# Side chains at the interface of a phage protein and a minibinder

The target is a phage morphogenesis protein from Methylocystaceae. The site combines a largely hydrophobic group of helices, the edge of a beta strand and nearby loops.

Target sequence: MDFGVKIEVDKHDLAAISALVTGLSDFDAAPLVEEIVQLGENQTRKRIESGGPGPDGTKWSPNKEGTPILFRTGRHLHDSIASTSSGTSGEWGAAWEFAHVHQEGAVITPKSAGRLVFMLGAKRVFAKKVTIPARPFVGVSAEDAEEIKELVTDYFGRLLP

The binder has 65 residues and meets this site with two helices and a short strand.

Starting sequence: MSIEELEELLKFLEEMKEELEKKVMSQDMQSKGLVRIGPEFFQYVQVSLAIHKVEEEIRELRAAQ

Every structure and outcome here is computed, not measured, with effects judged by comparing predicted interfaces. Each design edits the incumbent, the best binder so far, and edits carry forward only when a design replaces it.

## Design 1: V35H

Binder Val35 pairs its backbone with target Trp92 and contacts Trp92, Val138, Gly139 and Val140. What does histidine do in this strand position?

Result: Predicted stability is essentially unchanged. His35 touches only target Trp92 but keeps the backbone hydrogen bond, which may matter more than the lost packing.

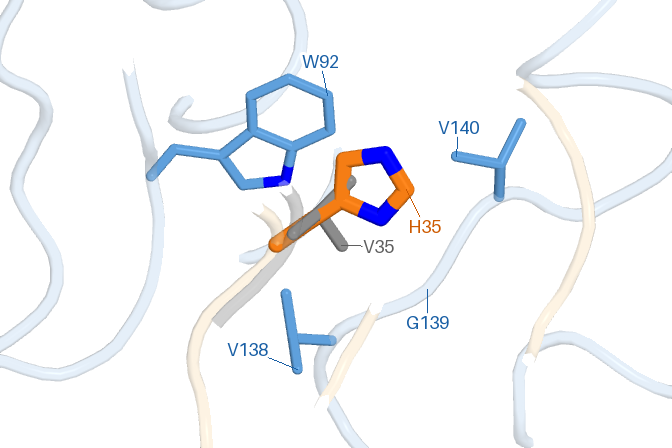
V35H near target Trp92 and Val140, with the old side chain gray, the new one orange and target residues blue. Throughout, dashed lines are the polar contacts of just the one model drawn; some don't hold up in repeat predictions, and the text doesn't count them.

## Design 2: S31R

Ser31, in a binder loop, has no stable partner on the target. Does a long, positive arginine change anything?

Result: The edit is predicted to be neutral. Arg31 finds no lasting contact either, which probably explains the tie.

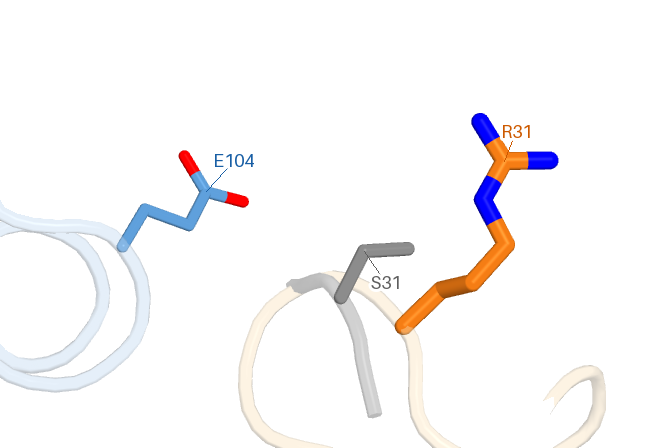
S31R shown with target Glu104.

## Design 3: F12H/D28I/E40N

Binder Phe12 rests against target Asp10 and His12, while binder Asp28 and Glu40 lack steady contacts. What follows from a more polar ring and two fewer negative charges?

Result: The combination is predicted to destabilize the complex. No reliable pose emerges, so contacts cannot tell us which edit is responsible.

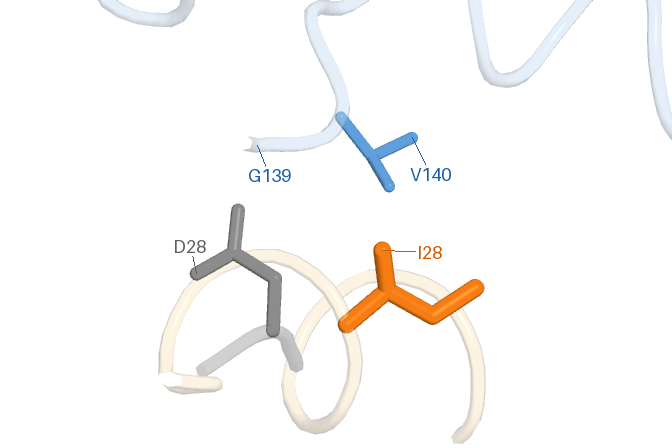
D28I laid onto the incumbent's pose, near target Gly139 and Val140.

## Design 4: M16W

Met16, on the binder's first helix, touches target Leu14 and Ile17. How does a bulky tryptophan compare?

Result: The modelled complex is about as stable as before. Trp16 contacts target Ile7 instead, apparently trading one hydrophobic patch for another.

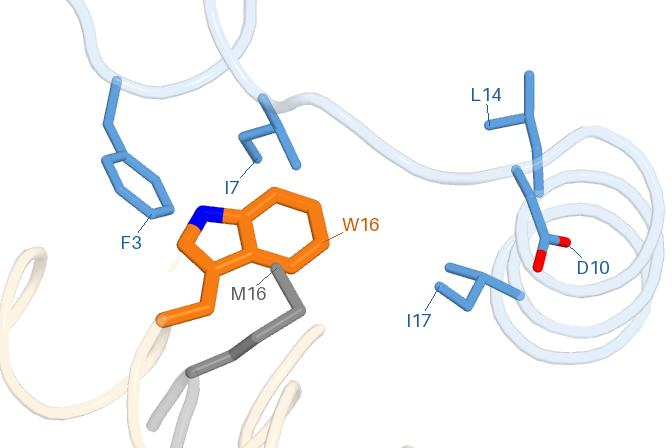
M16W with target Ile7, Leu14 and Ile17.

## Design 5: M16H/M25Y/I37N

Binder Met16 meets target Leu14 and Ile17, and Met25 meets target Ala145, Ile148 and Lys149. On the binder's strand, Ile37 lies against target Ile36 and Val37 and pairs with Gly90. What if all three become more polar?

Result: These edits are predicted to destabilize the complex greatly, and the binder's placement becomes uncertain. Asparagine among hydrophobic neighbors is a plausible cause, though it is not tested alone.

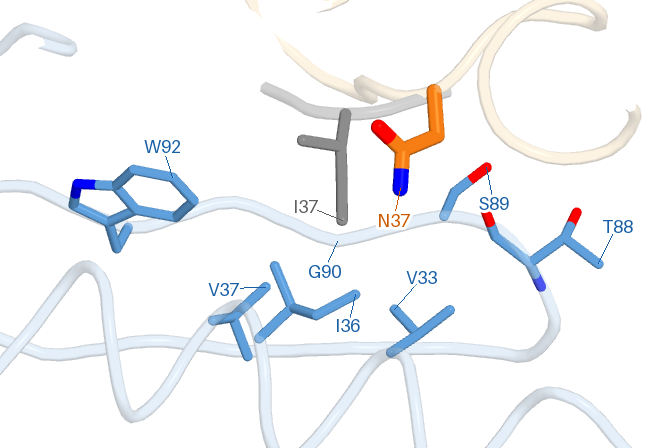
I37N overlaid on the incumbent's pose, with target Ile36, Val37 and Gly90.

## Design 6: I37N/E40R/L49Y

The same strand edit now accompanies two in the binder's second helix, where Glu40 has no steady partner and Leu49 touches target Leu24, Phe27 and Phe156. How does this set fare?

Result: A large destabilization is predicted, with no dependable pose. Sharing I37N with design 5 strengthens the suspicion against it, although the charge reversal or the larger tyrosine could contribute.

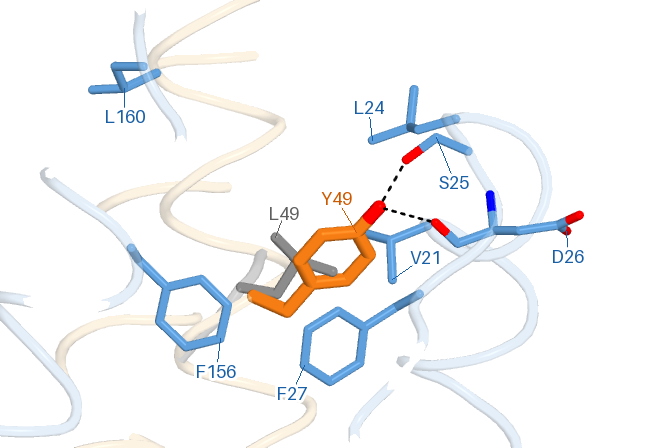
L49Y among target Leu24, Phe27 and Phe156.

## Design 7: F41R/K53F

Binder Phe41 contacts target Ile36 and Ile148, while Lys53 reaches target Leu24. What happens when aromatic ring and positive charge trade places along the second helix?

Result: The exchange is predicted to destabilize the complex severely. The pose is unresolved, but burying arginine between isoleucines would probably be costly, since they cannot replace the water around its charge.

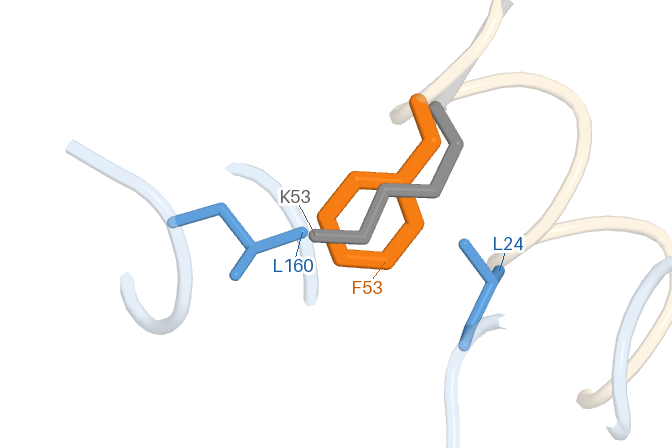
K53F placed on the incumbent's pose, beside target Leu24 and Leu160.

## Design 8: M16V/I37R

Binder Met16, beside target Leu14 and Ile17, shortens to valine. Binder Ile37, beside target Ile36 and Val37, takes on a charge. What is the net effect?

Result: The pair is predicted to destabilize the complex and yields no trustworthy pose. As with asparagine, a polar group at position 37 may suit its surroundings poorly, but M16V could share the blame.

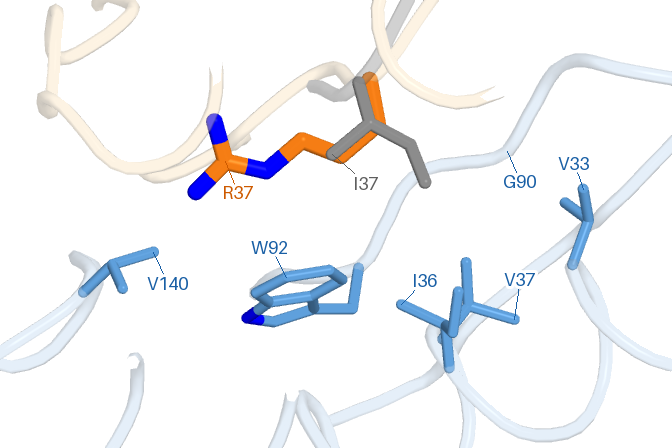
I37R with target Val33, Ile36, Val37 and Trp92.

## Design 9: S48V

Ser48, midway along the binder's second helix, touches target Phe156. What comes of replacing it with a branched, nonpolar valine?

Result: S48V is predicted to stabilize the complex, and this design becomes the incumbent. Val48 contacts target Val152 as well as Phe156, and binder Gln46 gains a hydrogen bond to the backbone of target Leu24. Valine likely covers this hydrophobic patch more fully, with no hydroxyl to strip of water.

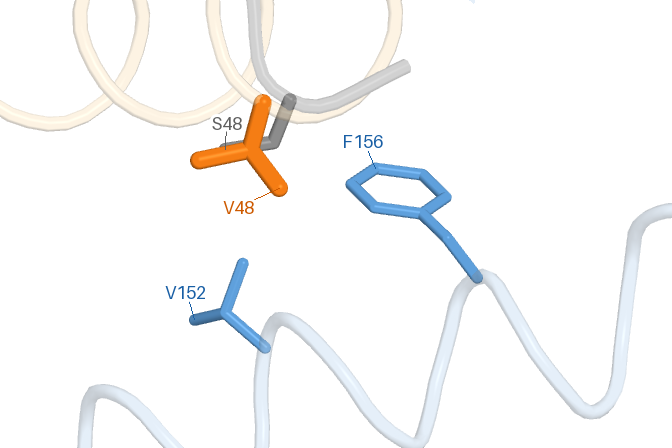
S48V beside target Val152 and Phe156.

## Design 10: L20P/F42R

Binder Leu20 makes no steady target contact from the first helix, while Phe42 leans on target Ala29 and Thr88. How do proline and arginine behave there?

Result: Together they are predicted to destabilize the complex. Arg42 hydrogen-bonds to target Thr88 but loses the ring's packing, and Pro20 stays out of contact. Either that lost packing or proline's tendency to disrupt helices could be responsible.

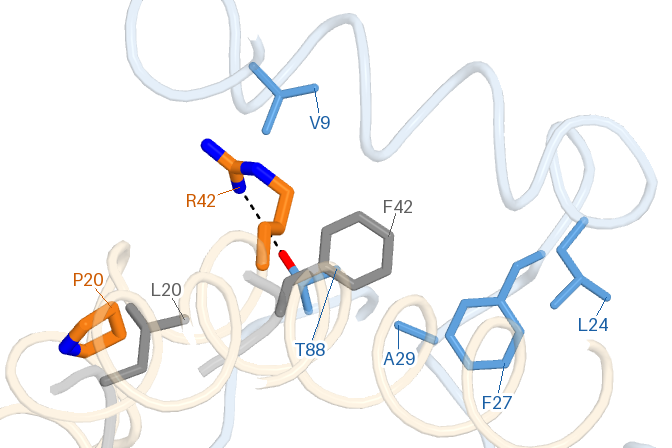
F42R and L20P with target Phe27, Ala29 and Thr88.

## Design 11: L20W/K32M/F41V

Binder Leu20 and Lys32 have no regular target partners, whereas Phe41 sits against target Ile36 and Ile148. Suppose the first grows, the second loses its charge and the third shrinks: what follows?

Result: The predicted complex is strongly destabilized, with no well-defined pose. Valine may leave a gap where the ring sat, though the other edits cannot be excluded.

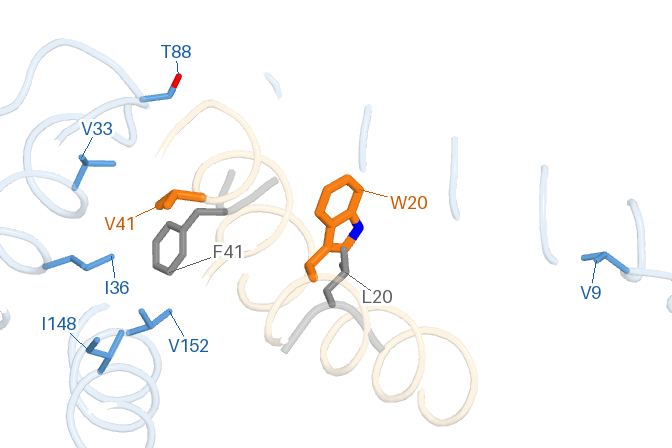
F41V and L20W with target Val9, Ile36 and Ile148.

## Design 12: L20F/F41E/F42T

Binder Phe41 and Phe42 cover target Ile36, Ile148, Ala29 and Thr88 between them. What if both turn polar while the noncontacting binder Leu20 becomes aromatic?

Result: This set is predicted to destabilize the complex greatly, leaving the arrangement uncertain. All three designs that replace Phe41 fare badly, suggesting a need for its large nonpolar ring, although each carries other edits.

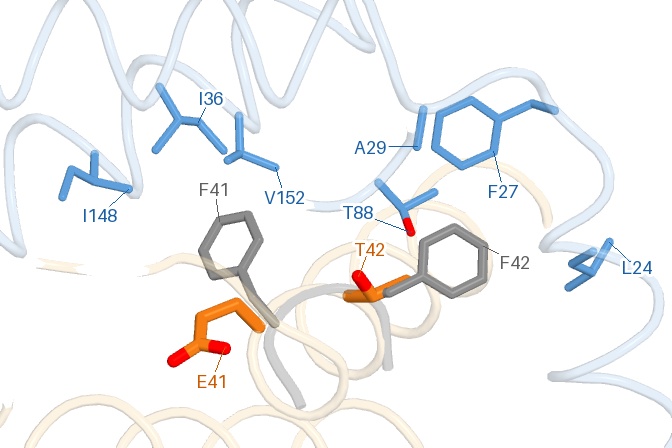
F42T and F41E with target Ala29, Ile36, Thr88 and Ile148.

## Design 13: L49W

In the incumbent, binder Leu49 nestles among target Leu24, Phe27, Phe156 and Leu160. How does this cluster respond to tryptophan?

Result: The edit is predicted to destabilize the complex. Trp49 keeps the same partners, but target Leu24 loses its hydrogen bond from binder Gln46 and its contact with binder Ala50. The large indole may push the neighboring helix surface away.

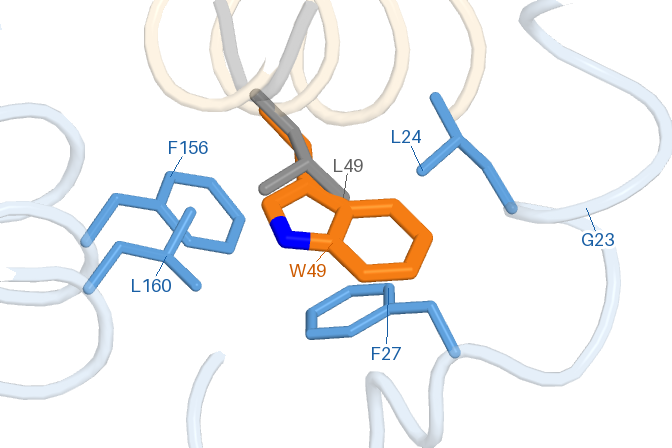
L49W among target Leu24, Phe27, Phe156 and Leu160.

## Design 14: R36K/L49H/E56R

Binder Arg36 forms a salt bridge with target Glu91, binder Leu49 occupies the cluster just described, and binder Glu56 grazes target Pro161. Where do lysine, histidine and arginine leave the balance?

Result: The trio is predicted to stabilize the complex and joins S48V in the incumbent. His49 hydrogen-bonds to target Ser25 while still touching Phe27 and Phe156. Lys36 loses the salt bridge, and Arg56 only brushes target Leu160 and Pro161. A compact polar ring may suit the cluster's edge, but no single edit can be credited.

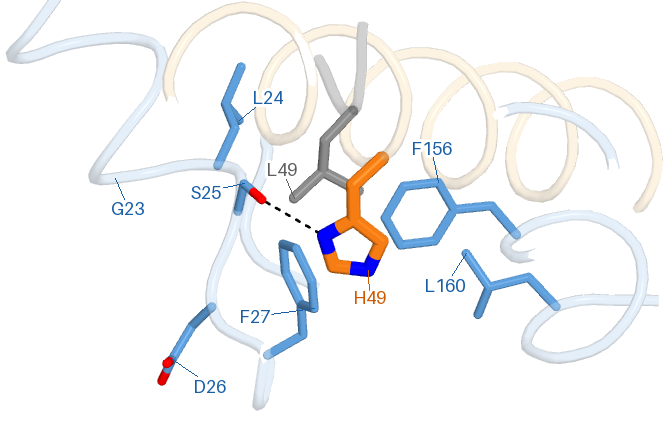
L49H with target Ser25, Phe27 and Phe156.

## Design 15: G33S/F42S/Q46L

Binder Gly33 makes a backbone hydrogen bond with target Ala94. Binder Phe42 contacts target Phe27, Ala29 and Thr88, and Gln46 meets target Val21 and Ser25. What do two serines and a leucine do?

Result: Predicted stability holds roughly level, although the pose shifts. Ser33 keeps the backbone bond, Ser42 scarcely reaches target Thr88, and Leu46 settles on target Leu24. The new packing may offset the missing ring.

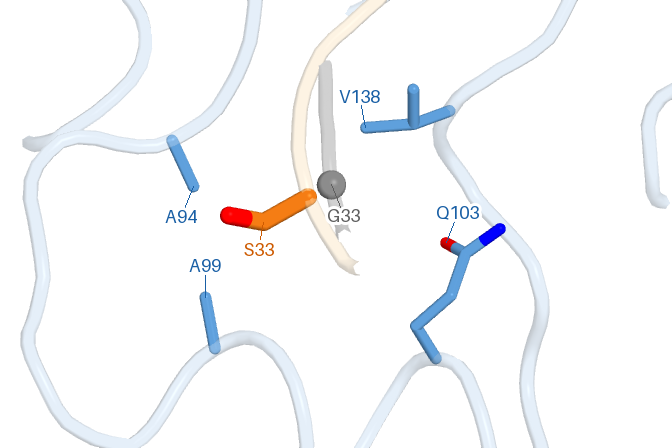
G33S near target Ala94, Ala99 and Gln103.

## Design 16: V45L/V47F

On the binder's second helix, Val45 touches target Phe27, Leu32, Val152 and Phe156, and Val47 touches target Val21. What happens when both grow?

Result: The pair is predicted to stabilize the complex, and both edits enter the incumbent. Leu45 contacts target Leu32, Ile36 and Val152, while Phe47 spans target Ile17 and Val21. Leucine may fill the space between target helices better, and it generally favors a helix more than valine does.

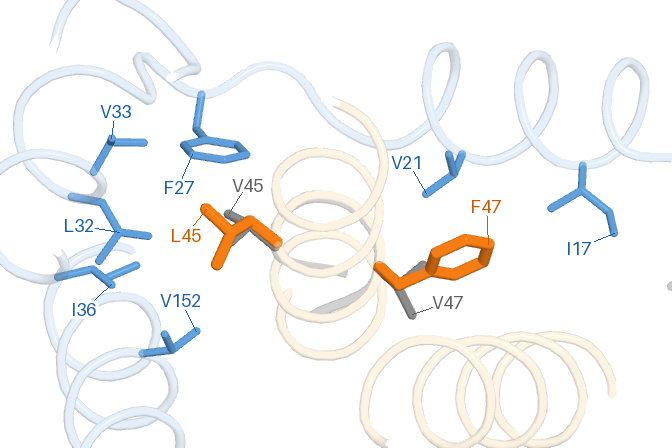
V45L and V47F with target Ile17, Val21, Leu32, Ile36 and Val152.

## Design 17: F47V

Binder Phe47 now lies across target Ile17 and Val21. What does restoring valine do while binder Leu45 stays?

Result: Little change in stability is predicted, so the incumbent keeps Phe47. Val47 gives up target Ile17 at no evident cost, which points to V45L as the main source of the preceding gain.

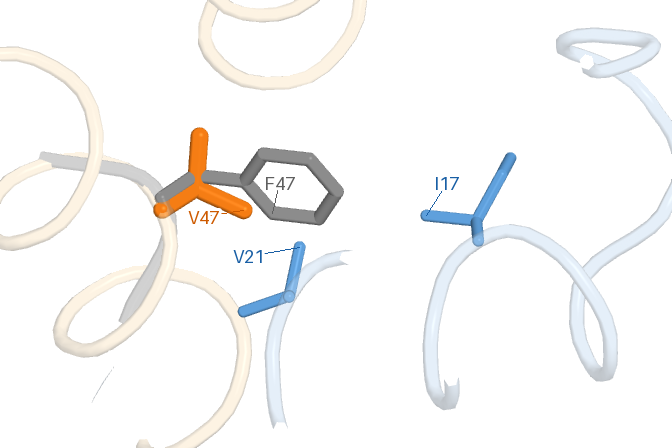
F47V beside target Ile17 and Val21.

## Design 18: L13M/Q27F

Binder Leu13 now touches target Leu24, and Gln27, in a binder loop, touches target Val140. How do methionine and phenylalanine compare?

Result: The edits are predicted neither to stabilize nor to destabilize the complex appreciably. Met13 moves to target Val21, and Phe27 to target Val138 and Gly139, seemingly exchanging contacts of similar worth.

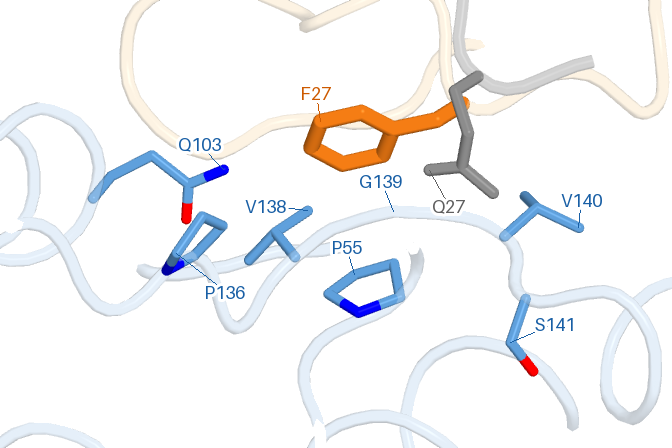
Q27F near target Val138, Gly139 and Val140.

## Design 19: Q27P/V35M/F47V

Binder Gln27 and Val35 both contact target Val140, with Val35 also pairing with target Trp92. Binder Phe47 covers target Ile17 and Val21. What do proline, methionine and valine bring?

Result: The combination is predicted to destabilize the complex sharply, and no credible pose is found. Since F47V alone is neutral, the likelier causes are proline constraining the loop, methionine crowding the strand, or both.

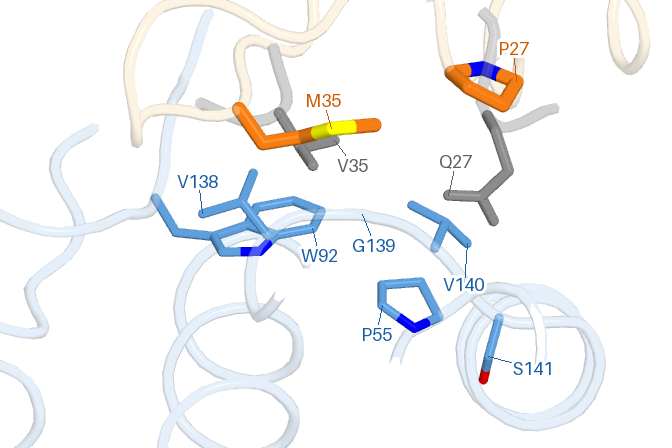
V35M and Q27P with target Trp92, Gly139 and Val140.

## The overall best: R36K/V45L/V47F/S48V/L49H/E56R

Design 16 ranks highest, and its complex is predicted to be far more stable than the starting one.

Final sequence: MSIEELEELLKFLEEMKEELEKKVMSQDMQSKGLVKIGPEFFQYLQFVHAIHKVEREIRELRAAQ

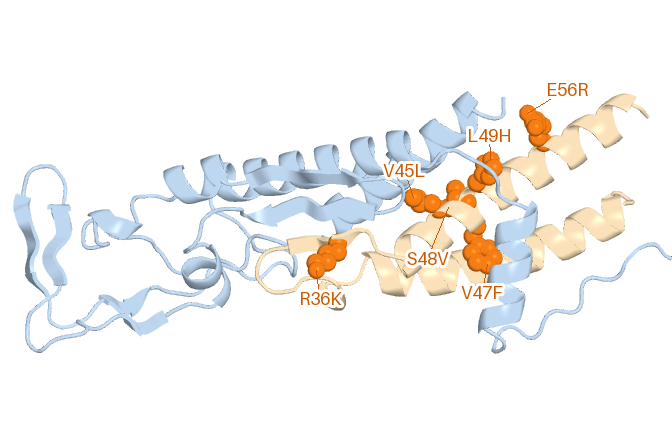
The final complex, with the target pale blue, the binder pale orange and side chains that differ from the start as orange spheres.

## What does this target want from a binder?

The predictions favor a paired strand beside a closely fitted, mostly hydrophobic helix. Binder Gly33, Val35 and Ile37 make backbone hydrogen bonds with target Ala94, Trp92 and Gly90, respectively. Binder Ile37 and Phe41 appear to be nonpolar anchors, though that evidence comes from combined edits.

Along the binder's second helix, the clearest preferences are valine at 48, against target Val152 and Phe156, and leucine at 45, against target Leu32, Ile36 and Val152. Histidine at 49 offers both packing and a hydrogen bond as part of a favorable trio. Binder positions 16, 31 and 47 each accept quite different side chains.

The predictions argue against tryptophan at 49 and, less directly, against polar or charged residues at 37 and 41, a small side chain at 41, and proline at 20 or 27.